Client: What is the target?

Consultant: A glycosyltransferase family 4 protein from Akkermansia, possibly just one domain of it. The site is a largely hydrophobic surface of helices and adjoining loops, with charged residues around it.

Client: The target sequence is: GVPTPEPVGGRLTQEKGVLPLVQAWERLAPPGRTLYLMGDGPLRGELERYVASRRLESIRLTGFIPHEEQGAVRAACGLAVAPSLWEETFGMVVLESWLHGTPVIVTPRGGLPELISHGRNGWIAREPSADALAETLRTALEEEERWPSMGAHGQQLLSSTYSPAAWLQSMGSLLEELRLFRQSPNITAS

The starting design, a 64-residue minibinder, is: MSERERAFRDGFIAWTQGFVRSGFITEDEKREALAEFDRLSDELREDVGLTDDEIAEIYREHMR

Co-folded model of the target and the binder:
């Protein structure tokens, strides 16, 4: 179908910044583009009414998409938006987007803005507002030719720096620090 | 295991499954990673003496 640059995955809640994203899309009104909002949640009804009342035909709410299928949807769209990172374990939207070679727009909240090299593997909106998201979306849409190489850079970071093995190694180091802190050399002979 | 600790474990499973689907690791490597995750959790509990809630908090903080 028509290329769809900005899916939002997961549960549709106010904490995930979905409404500011919808408002950003409304203000930008990019011709020939569709924003897909994946998922369901308590905000769905409000979003449907907002989209309908303002006749935003370029925004489609898909409903629930199984987690294992969301990455392929993001890849088909070419660009993902994660307007809020800190409510999800491991920043899964960013990592799942990169696993499928898809660059991502994030907001500066949470711990994962450090993963994003602005303009190289994704973009960081200056704040989680509709104006800032629209500004960042405009920039990203103007650079569509670069999306595949940006997604590939994210993929490389996952395989080298942010892999499950790297995380487990880091956790193992923390375990050793906690052992030393809690169990000063107090060896019990039994 | 607390519900919060279980939620982190489920997130780790989903994360590693993404790597399997993308071809970055094998199903065997996923199983080994999960076994290591469980081993570290058990050692935090049994060797360091942390409660389930303390383990969940460490996982939350370690994400950063």
């Amino acid at each position: 179908g028509v290329p769809t640059p900005e899916p939002v995955g997961g549960r549709l809640t106010q904490e995930k910044g979905v409404l500011p994203l919808v408002q950003a899309w409304e203000r930008l009104a990019p011709p020939g583009r569709t924003l897909y909002l994946m998922g369901d949640g308590p905000l769905r009804g409000e979003l449907e009414r907002y989209v309908a009342s303002r006749r935003l035909e370029s925004i489609r709410l898909t409903g629930f998409i199984p987690h294992e299928e969301q990455g392929a949807v993001r890849a088909a769209c070419g660009l993902a938006v994660a307007p809020s990172l800190w409510e999800e374990t491991f920043g899964m939207v960013v990592l799942e987007s990169w696993l499928h070679g898809t660059p991502v727009i994030v907001t500066p909240r949470g711990g994962l803005p450090e993963l994003i090299s602005h303009g190289r593997n994704g973009w960081i909106a200056r704040e989680p507002s509709a104006d800032a998201l629209a500004e960042t979306l405009r920039t990203a849409l103007e650079e569509e030719e670069r999306w595949p190489s940006m997604g590939a850079h994210g993929q490389q970071l996952l395989s080298s720096t942010y892999s499950p093995a790297a995380w487990l190694q880091s956790m193992g180091s923390l375990l050793e620090e906690l052992r030393l802190f809690r169990q000063s050399p107090n060896i019990t002979a039994s | 295991m607390s519900e919060r600790e279980r939620a982190f474990r489920d997130g780790f499973i989903a994360w590693t499954q993404g790597f399997v689907r993308s071809g970055f690791i094998t199903e065997d490597e996923k199983r080994e990673a999960l076994a290591e995750f469980d081993r570290l959790s058990d050692e935090l509990r049994e060797d360091v003496g942390l409660t389930d809630d303390e383990i969940a908090e460490i996982y939350r903080e370690h994400m950063r």

How do they meet?

Consultant: The binder's first helix lays aromatic side chains against target Phe90, Leu99, Pro164 and Trp167, and its other two helices cover target Trp167, Met171 and Leu175. Residues discussed here belong to the binder up to position 64 and to the target beyond it. All structures and outcomes are computed, with no experiment behind them.

Client: What happens with alanine in place of Gly18?

Consultant: Computed binding goes up, making this variant the incumbent. Glycine in the first helix only grazes target Glu96 and Leu99; alanine also brushes Met92. Those contacts are faint and some neighboring packing is lost, so the benefit may come from alanine steadying the helix.

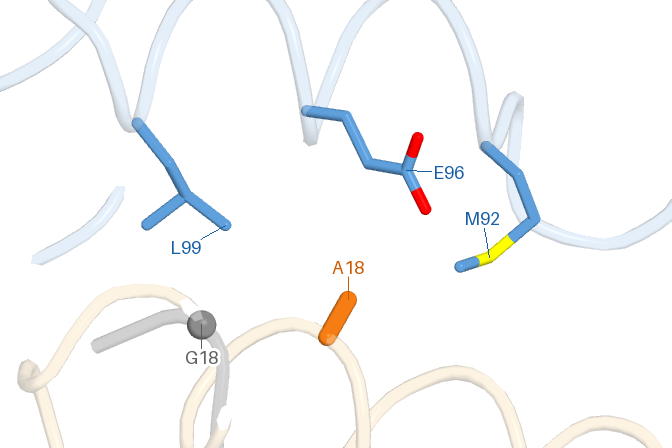
Alanine replaces Gly18 near Met92, Glu96 and Leu99, with old side chains in gray, new ones in orange and target residues in blue. Throughout, dashed lines are the polar contacts of just the one model drawn; the text goes by what most predictions agree on, which may be fewer bonds.

Client: And leucine in place of Phe37?

Consultant: The calculation has no real preference, so the incumbent stays. From the second helix, leucine keeps the contact with target Trp167 and adds Leu168. An aromatic ring seems unnecessary here.

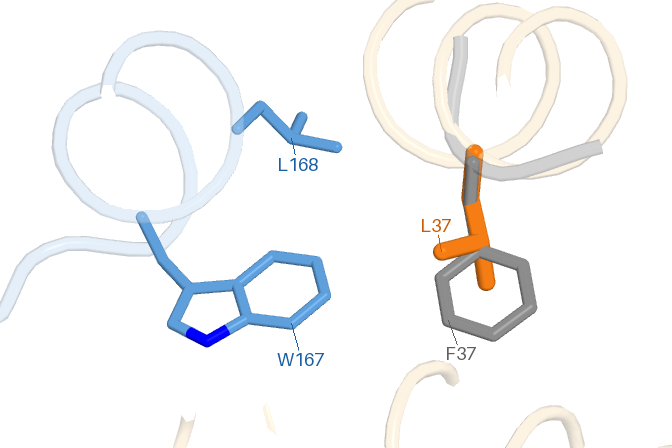
Leucine replaces Phe37 beside target Trp167 and Leu168.

Client: Tyrosine in place of Phe8?

Consultant: The predicted effect is neutral. Neither ring, early in the first helix, holds a steady contact with the target, so the added hydroxyl has no evident partner.

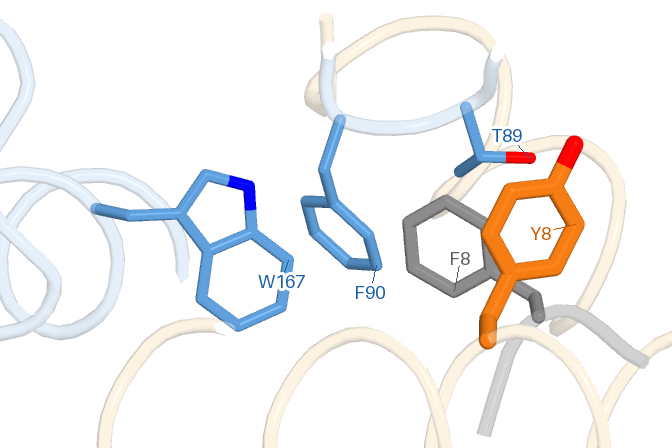
Tyrosine replaces Phe8, shown with target Thr89, Phe90 and Trp167.

Client: What about glutamate in place of Phe12, glutamine in place of Arg21 and aspartate in place of Glu43?

Consultant: The calculation strongly disfavors them, and no reliable pose emerges. In the incumbent, Phe12 rests on target Pro164, Trp167 and Leu168, while Arg21 and Glu43 form salt bridges with Glu96 and Arg179. Putting a charge on that hydrophobic patch is a plausible culprit, but disturbed salt bridges could also contribute.

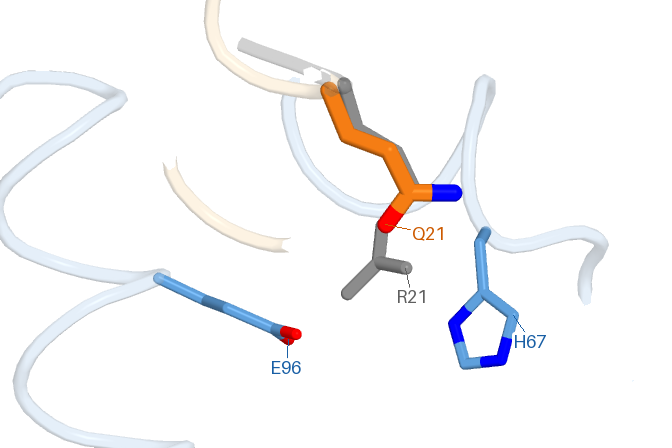
Glutamine replaces Arg21 near target His67 and Glu96, with the variant laid onto the incumbent's pose.

Client: Isoleucine in place of Leu40?

Consultant: Computed binding holds about level. Leucine in the second helix touches target Met171 and Leu175; its isomer keeps only Met171, at no apparent cost.

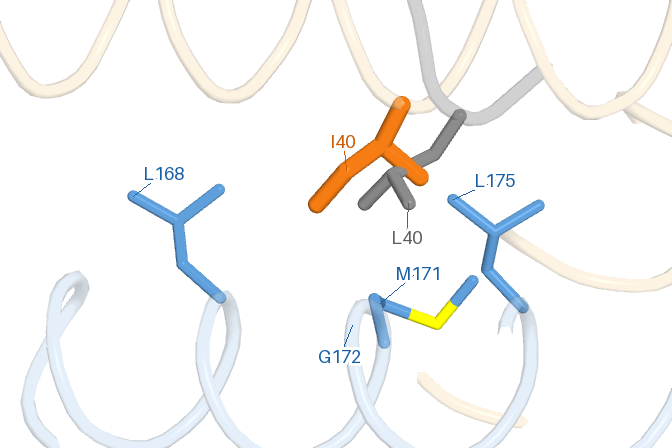
Isoleucine replaces Leu40 near target Leu168, Met171, Gly172 and Leu175.

Client: Methionine in place of Phe24?

Consultant: It is expected neither to help nor to hurt. This loop residue keeps its contact with target Leu99 and reaches Gln155 too, suggesting that a flexible hydrophobic chain can stand in for the ring.

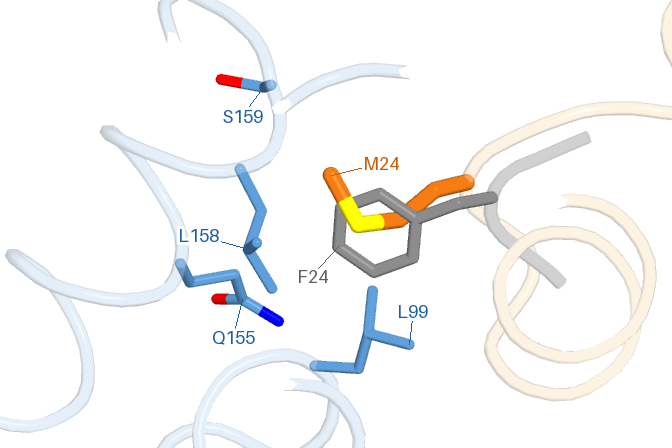
Methionine replaces Phe24 near target Leu99, Gln155, Leu158 and Ser159.

Client: Isoleucine in place of Phe8?

Consultant: Again, the prediction hardly moves. Neither residue engages the target steadily in this design, so there seems little to lose.

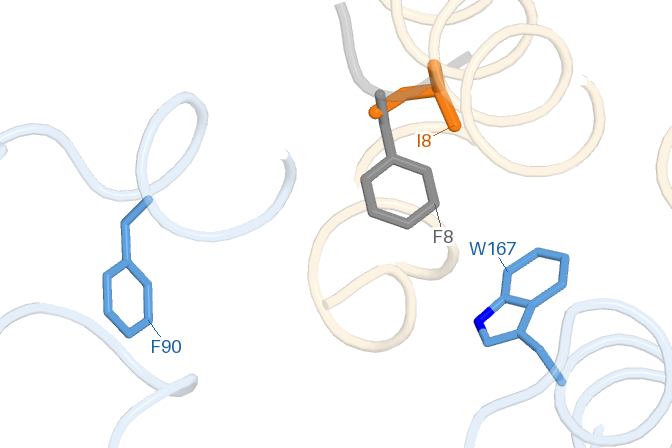
Isoleucine replaces Phe8, shown with target Phe90 and Trp167.

Client: Take valine in place of Ala14, leucine in place of Glu43 and isoleucine in place of Tyr59.

Consultant: Their net predicted effect is neutral. Valine settles against target Met92, which alanine only skims. Leucine keeps Leu175 but gives up the salt bridge to Arg179, and isoleucine keeps Trp167 but loses Met171. Gains and losses may cancel, and the incumbent stands.

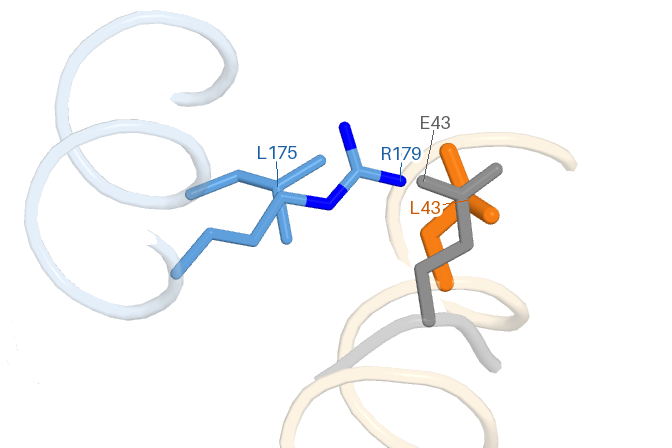
Leucine replaces Glu43 beside target Leu175 and Arg179.

Client: Phenylalanine in place of Met63?

Consultant: Computed binding is essentially unchanged. At the end of the third helix, the ring lies against target Trp167, which methionine scarcely reaches, yet the closer contact brings no clear benefit.

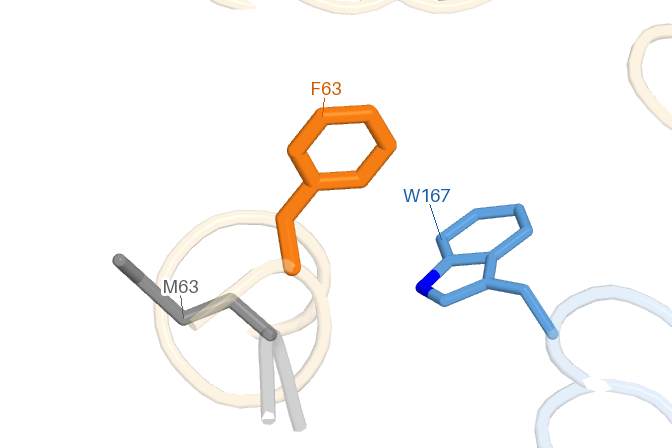
Phenylalanine replaces Met63 beside target Trp167.

Client: Valine in place of His62?

Consultant: The calculation rates the two alike. Histidine hydrogen-bonds to target Ser170 and, through its backbone, to Trp167, while touching Met171 and Leu174. Valine lacks those bonds but nestles against Trp167, Ser170 and Met171, which may compensate.

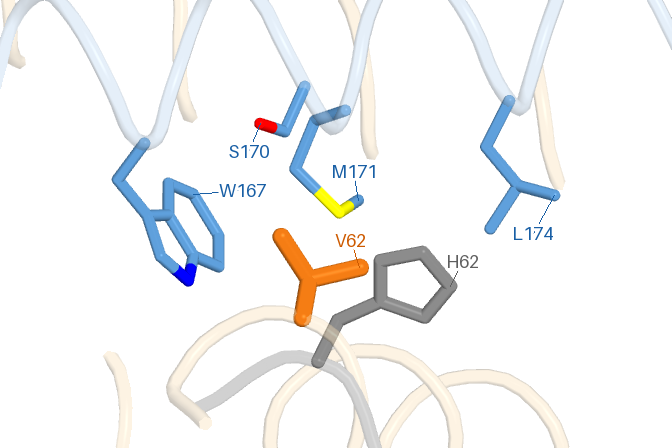
Valine replaces His62 near target Trp167, Ser170, Met171 and Leu174.

Client: Suppose we put arginine in place of Ala14, leucine in place of Phe37 and phenylalanine in place of Tyr59.

Consultant: The combination is expected to help, and all three carry forward into a new incumbent. Their own contacts do not explain it: position 14 still grazes target Met92, 37 touches Trp167, and 59 touches Trp167 and Met171. Elsewhere, binder Phe12 trades Pro164 for Phe90 and Met63 reaches Thr89, hinting at a shifted fit. Leu37 alone is neutral in the calculation, and no single replacement can take the credit.

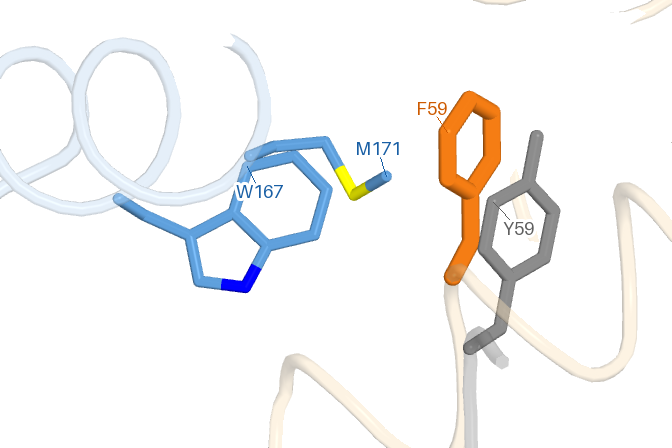
Phenylalanine replaces Tyr59 beside target Trp167 and Met171.

Client: How about methionine in place of Phe12, glutamate in place of Phe24 and isoleucine in place of Glu36?

Consultant: Computed binding falls sharply, leaving no trustworthy pose. The incumbent has Phe12 on target Phe90, Trp167 and Leu168, Phe24 on Leu99, Gln155 and Ser159, and Glu36 on Leu168. Losing both rings and bringing a charge near Leu99 could explain it, though the effects cannot be separated.

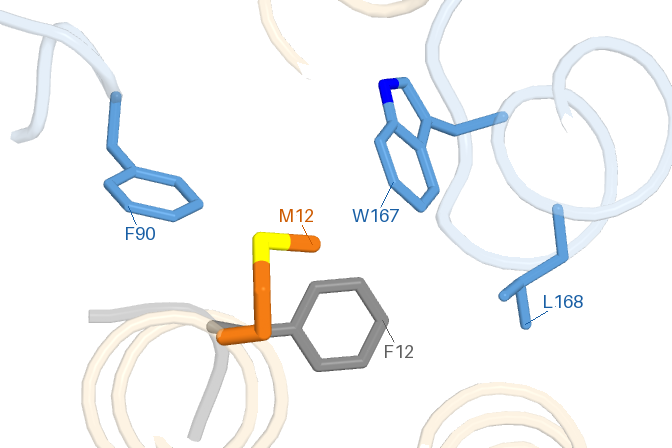
Methionine replaces Phe12 near target Phe90, Trp167 and Leu168, with the variant laid onto the incumbent's pose.

Client: Leucine in place of Phe8?

Consultant: The predicted effect is negative. In this incumbent Phe8 sits against target Thr89, Phe90 and Trp167, and leucine holds none of them steadily. The earlier tolerance at this position probably reflects a design in which the ring is not engaged.

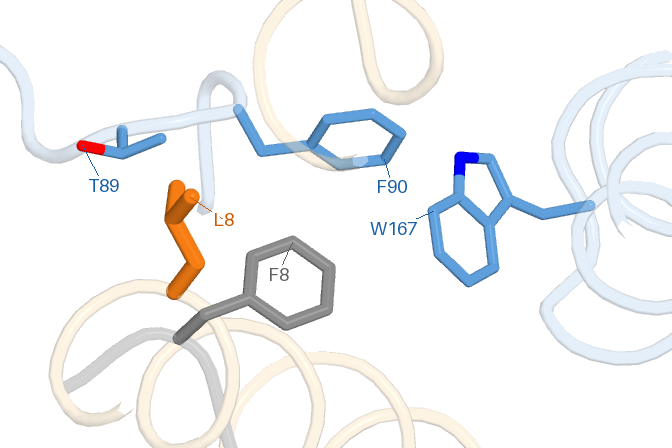
Leucine replaces Phe8 near target Thr89, Phe90 and Trp167.

Client: And leucine in place of Met63?

Consultant: That is expected to hurt. Methionine now spans target Thr89, Phe90 and Trp167, whereas leucine retains only Trp167, and binder Phe12 slips off Phe90. The shorter, branched chain seems unable to reach the target loop.

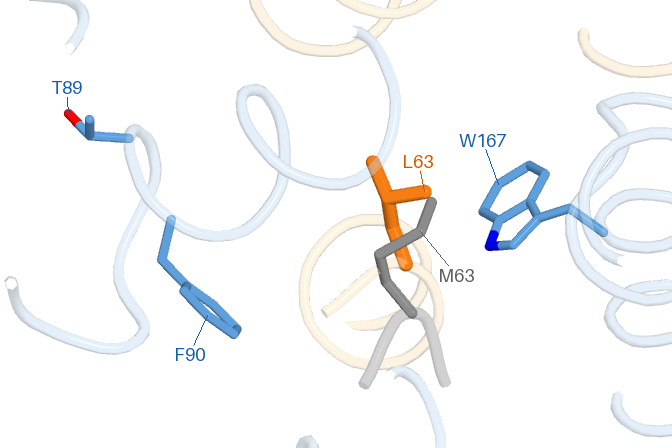
Leucine replaces Met63 near target Thr89, Phe90 and Trp167.

Client: What of tryptophan in place of Phe8, with methionine in place of both Arg14 and Arg21?

Consultant: This variant is disfavored by the calculation. Tryptophan keeps target Phe90 and Trp167 but loses Thr89, and position 14 still only brushes Met92. Met21 touches Glu68 as arginine does but cannot form the salt bridge to Glu96. Binder Met63 also leaves Thr89 and Trp167, so both disturbed packing and the lost charge pair may contribute.

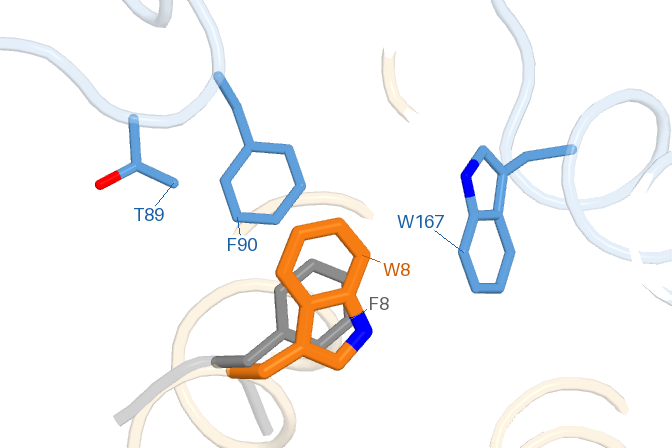
Tryptophan replaces Phe8 near target Thr89, Phe90 and Trp167.

Client: Isoleucine in place of Phe8, leucine in place of Phe19 and phenylalanine in place of Glu43?

Consultant: The predicted effect is strongly negative, and the binder cannot be placed with confidence. The variant removes the ring beside target Phe90 and Trp167, shrinks the residue covering Leu95, Leu99, Leu158, Ser163 and Pro164, and drops a salt bridge to Arg179. The losses may compound.

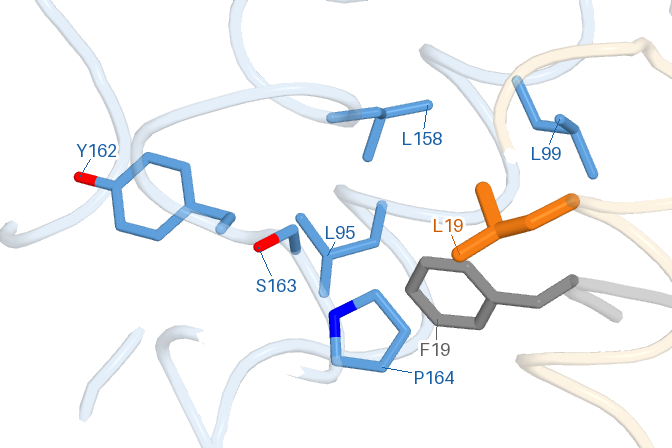
Leucine replaces Phe19 near target Leu95, Leu99, Leu158, Tyr162, Ser163 and Pro164.

Client: Arginine in place of Phe19?

Consultant: The calculation favors it, and it joins the incumbent. Of the ring's broad contacts from the first helix, arginine keeps only target Pro164, but it hydrogen-bonds to the backbone of Leu158 and Tyr162. Its long chain probably delivers donors to carbonyl oxygens that phenylalanine cannot satisfy, outweighing the lost packing.

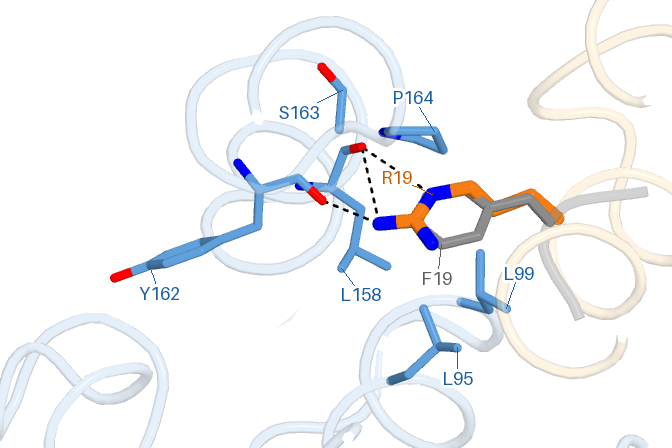
Arginine replaces Phe19 near target Leu95, Leu99, Leu158, Tyr162, Ser163 and Pro164.

Client: Tyrosine in place of Phe24, isoleucine in place of Glu36 and leucine in place of His62?

Consultant: Computed binding goes down steeply, and no dependable pose remains. In the incumbent, Phe24 contacts target Leu99 and Gln155, Glu36 lies on Leu168, and His62 touches Met171 while its backbone bonds to Trp167. Ile36 appears in another heavily disfavored variant, which makes it suspect, but it is never tested alone.

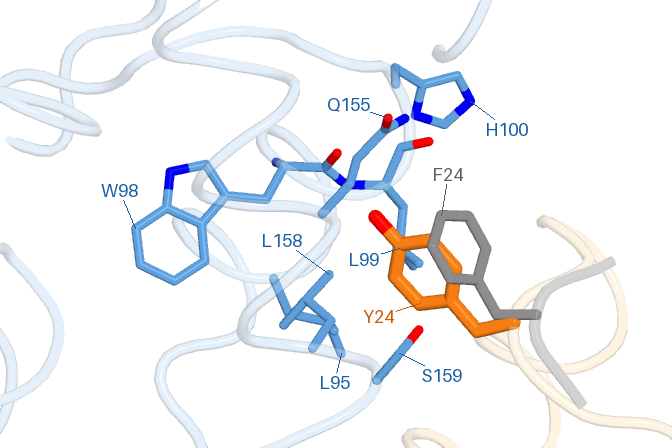
Tyrosine replaces Phe24 near target Leu99, His100, Gln155 and Leu158, with the variant laid onto the incumbent's pose.

Client: Which design comes out best overall?

Consultant: The one carrying Arg14, Ala18, Arg19, Leu37 and Phe59. The calculation favors it by a wide margin over the start and models its interface with confidence.

Its sequence is: MSERERAFRDGFIRWTQARVRSGFITEDEKREALAELDRLSDELREDVGLTDDEIAEIFREHMR

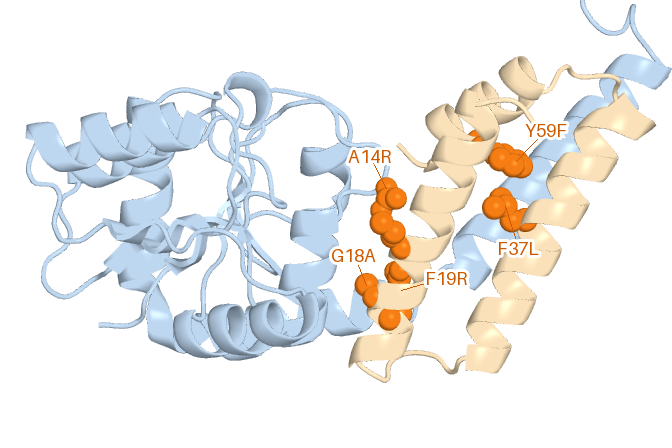
The whole final complex shows the target in pale blue, the binder in pale orange and the side chains that differ from the start as orange spheres.

Client: So what does this target want from a binder?

Consultant: The predictions favor a hydrophobic core around target Phe90 and Trp167, built from binder Phe8, Phe12, Trp15, Leu37, Phe59 and Met63, with Leu40, Leu44 and Val48 continuing along Met171, Leu175 and Leu178. Trp15, Leu44 and Val48 are never varied, so their importance is inferred from contacts. Alanine is preferred to glycine at 18, arginine at 19 suits the target backbone at Leu158 and Tyr162, and phenylalanine or methionine at 24 covers Leu99. Around the edge, the model pairs binder Arg21 with Glu96, Glu43 and Asp47 with Arg179, and Arg64 with Glu87.

The predictions argue against leucine at 8 or 63 once those positions engage the target's Thr89 and Phe90. Acidic residues at 12 or 24 and isoleucine at 36 also look best avoided, though that evidence comes only from combined replacements.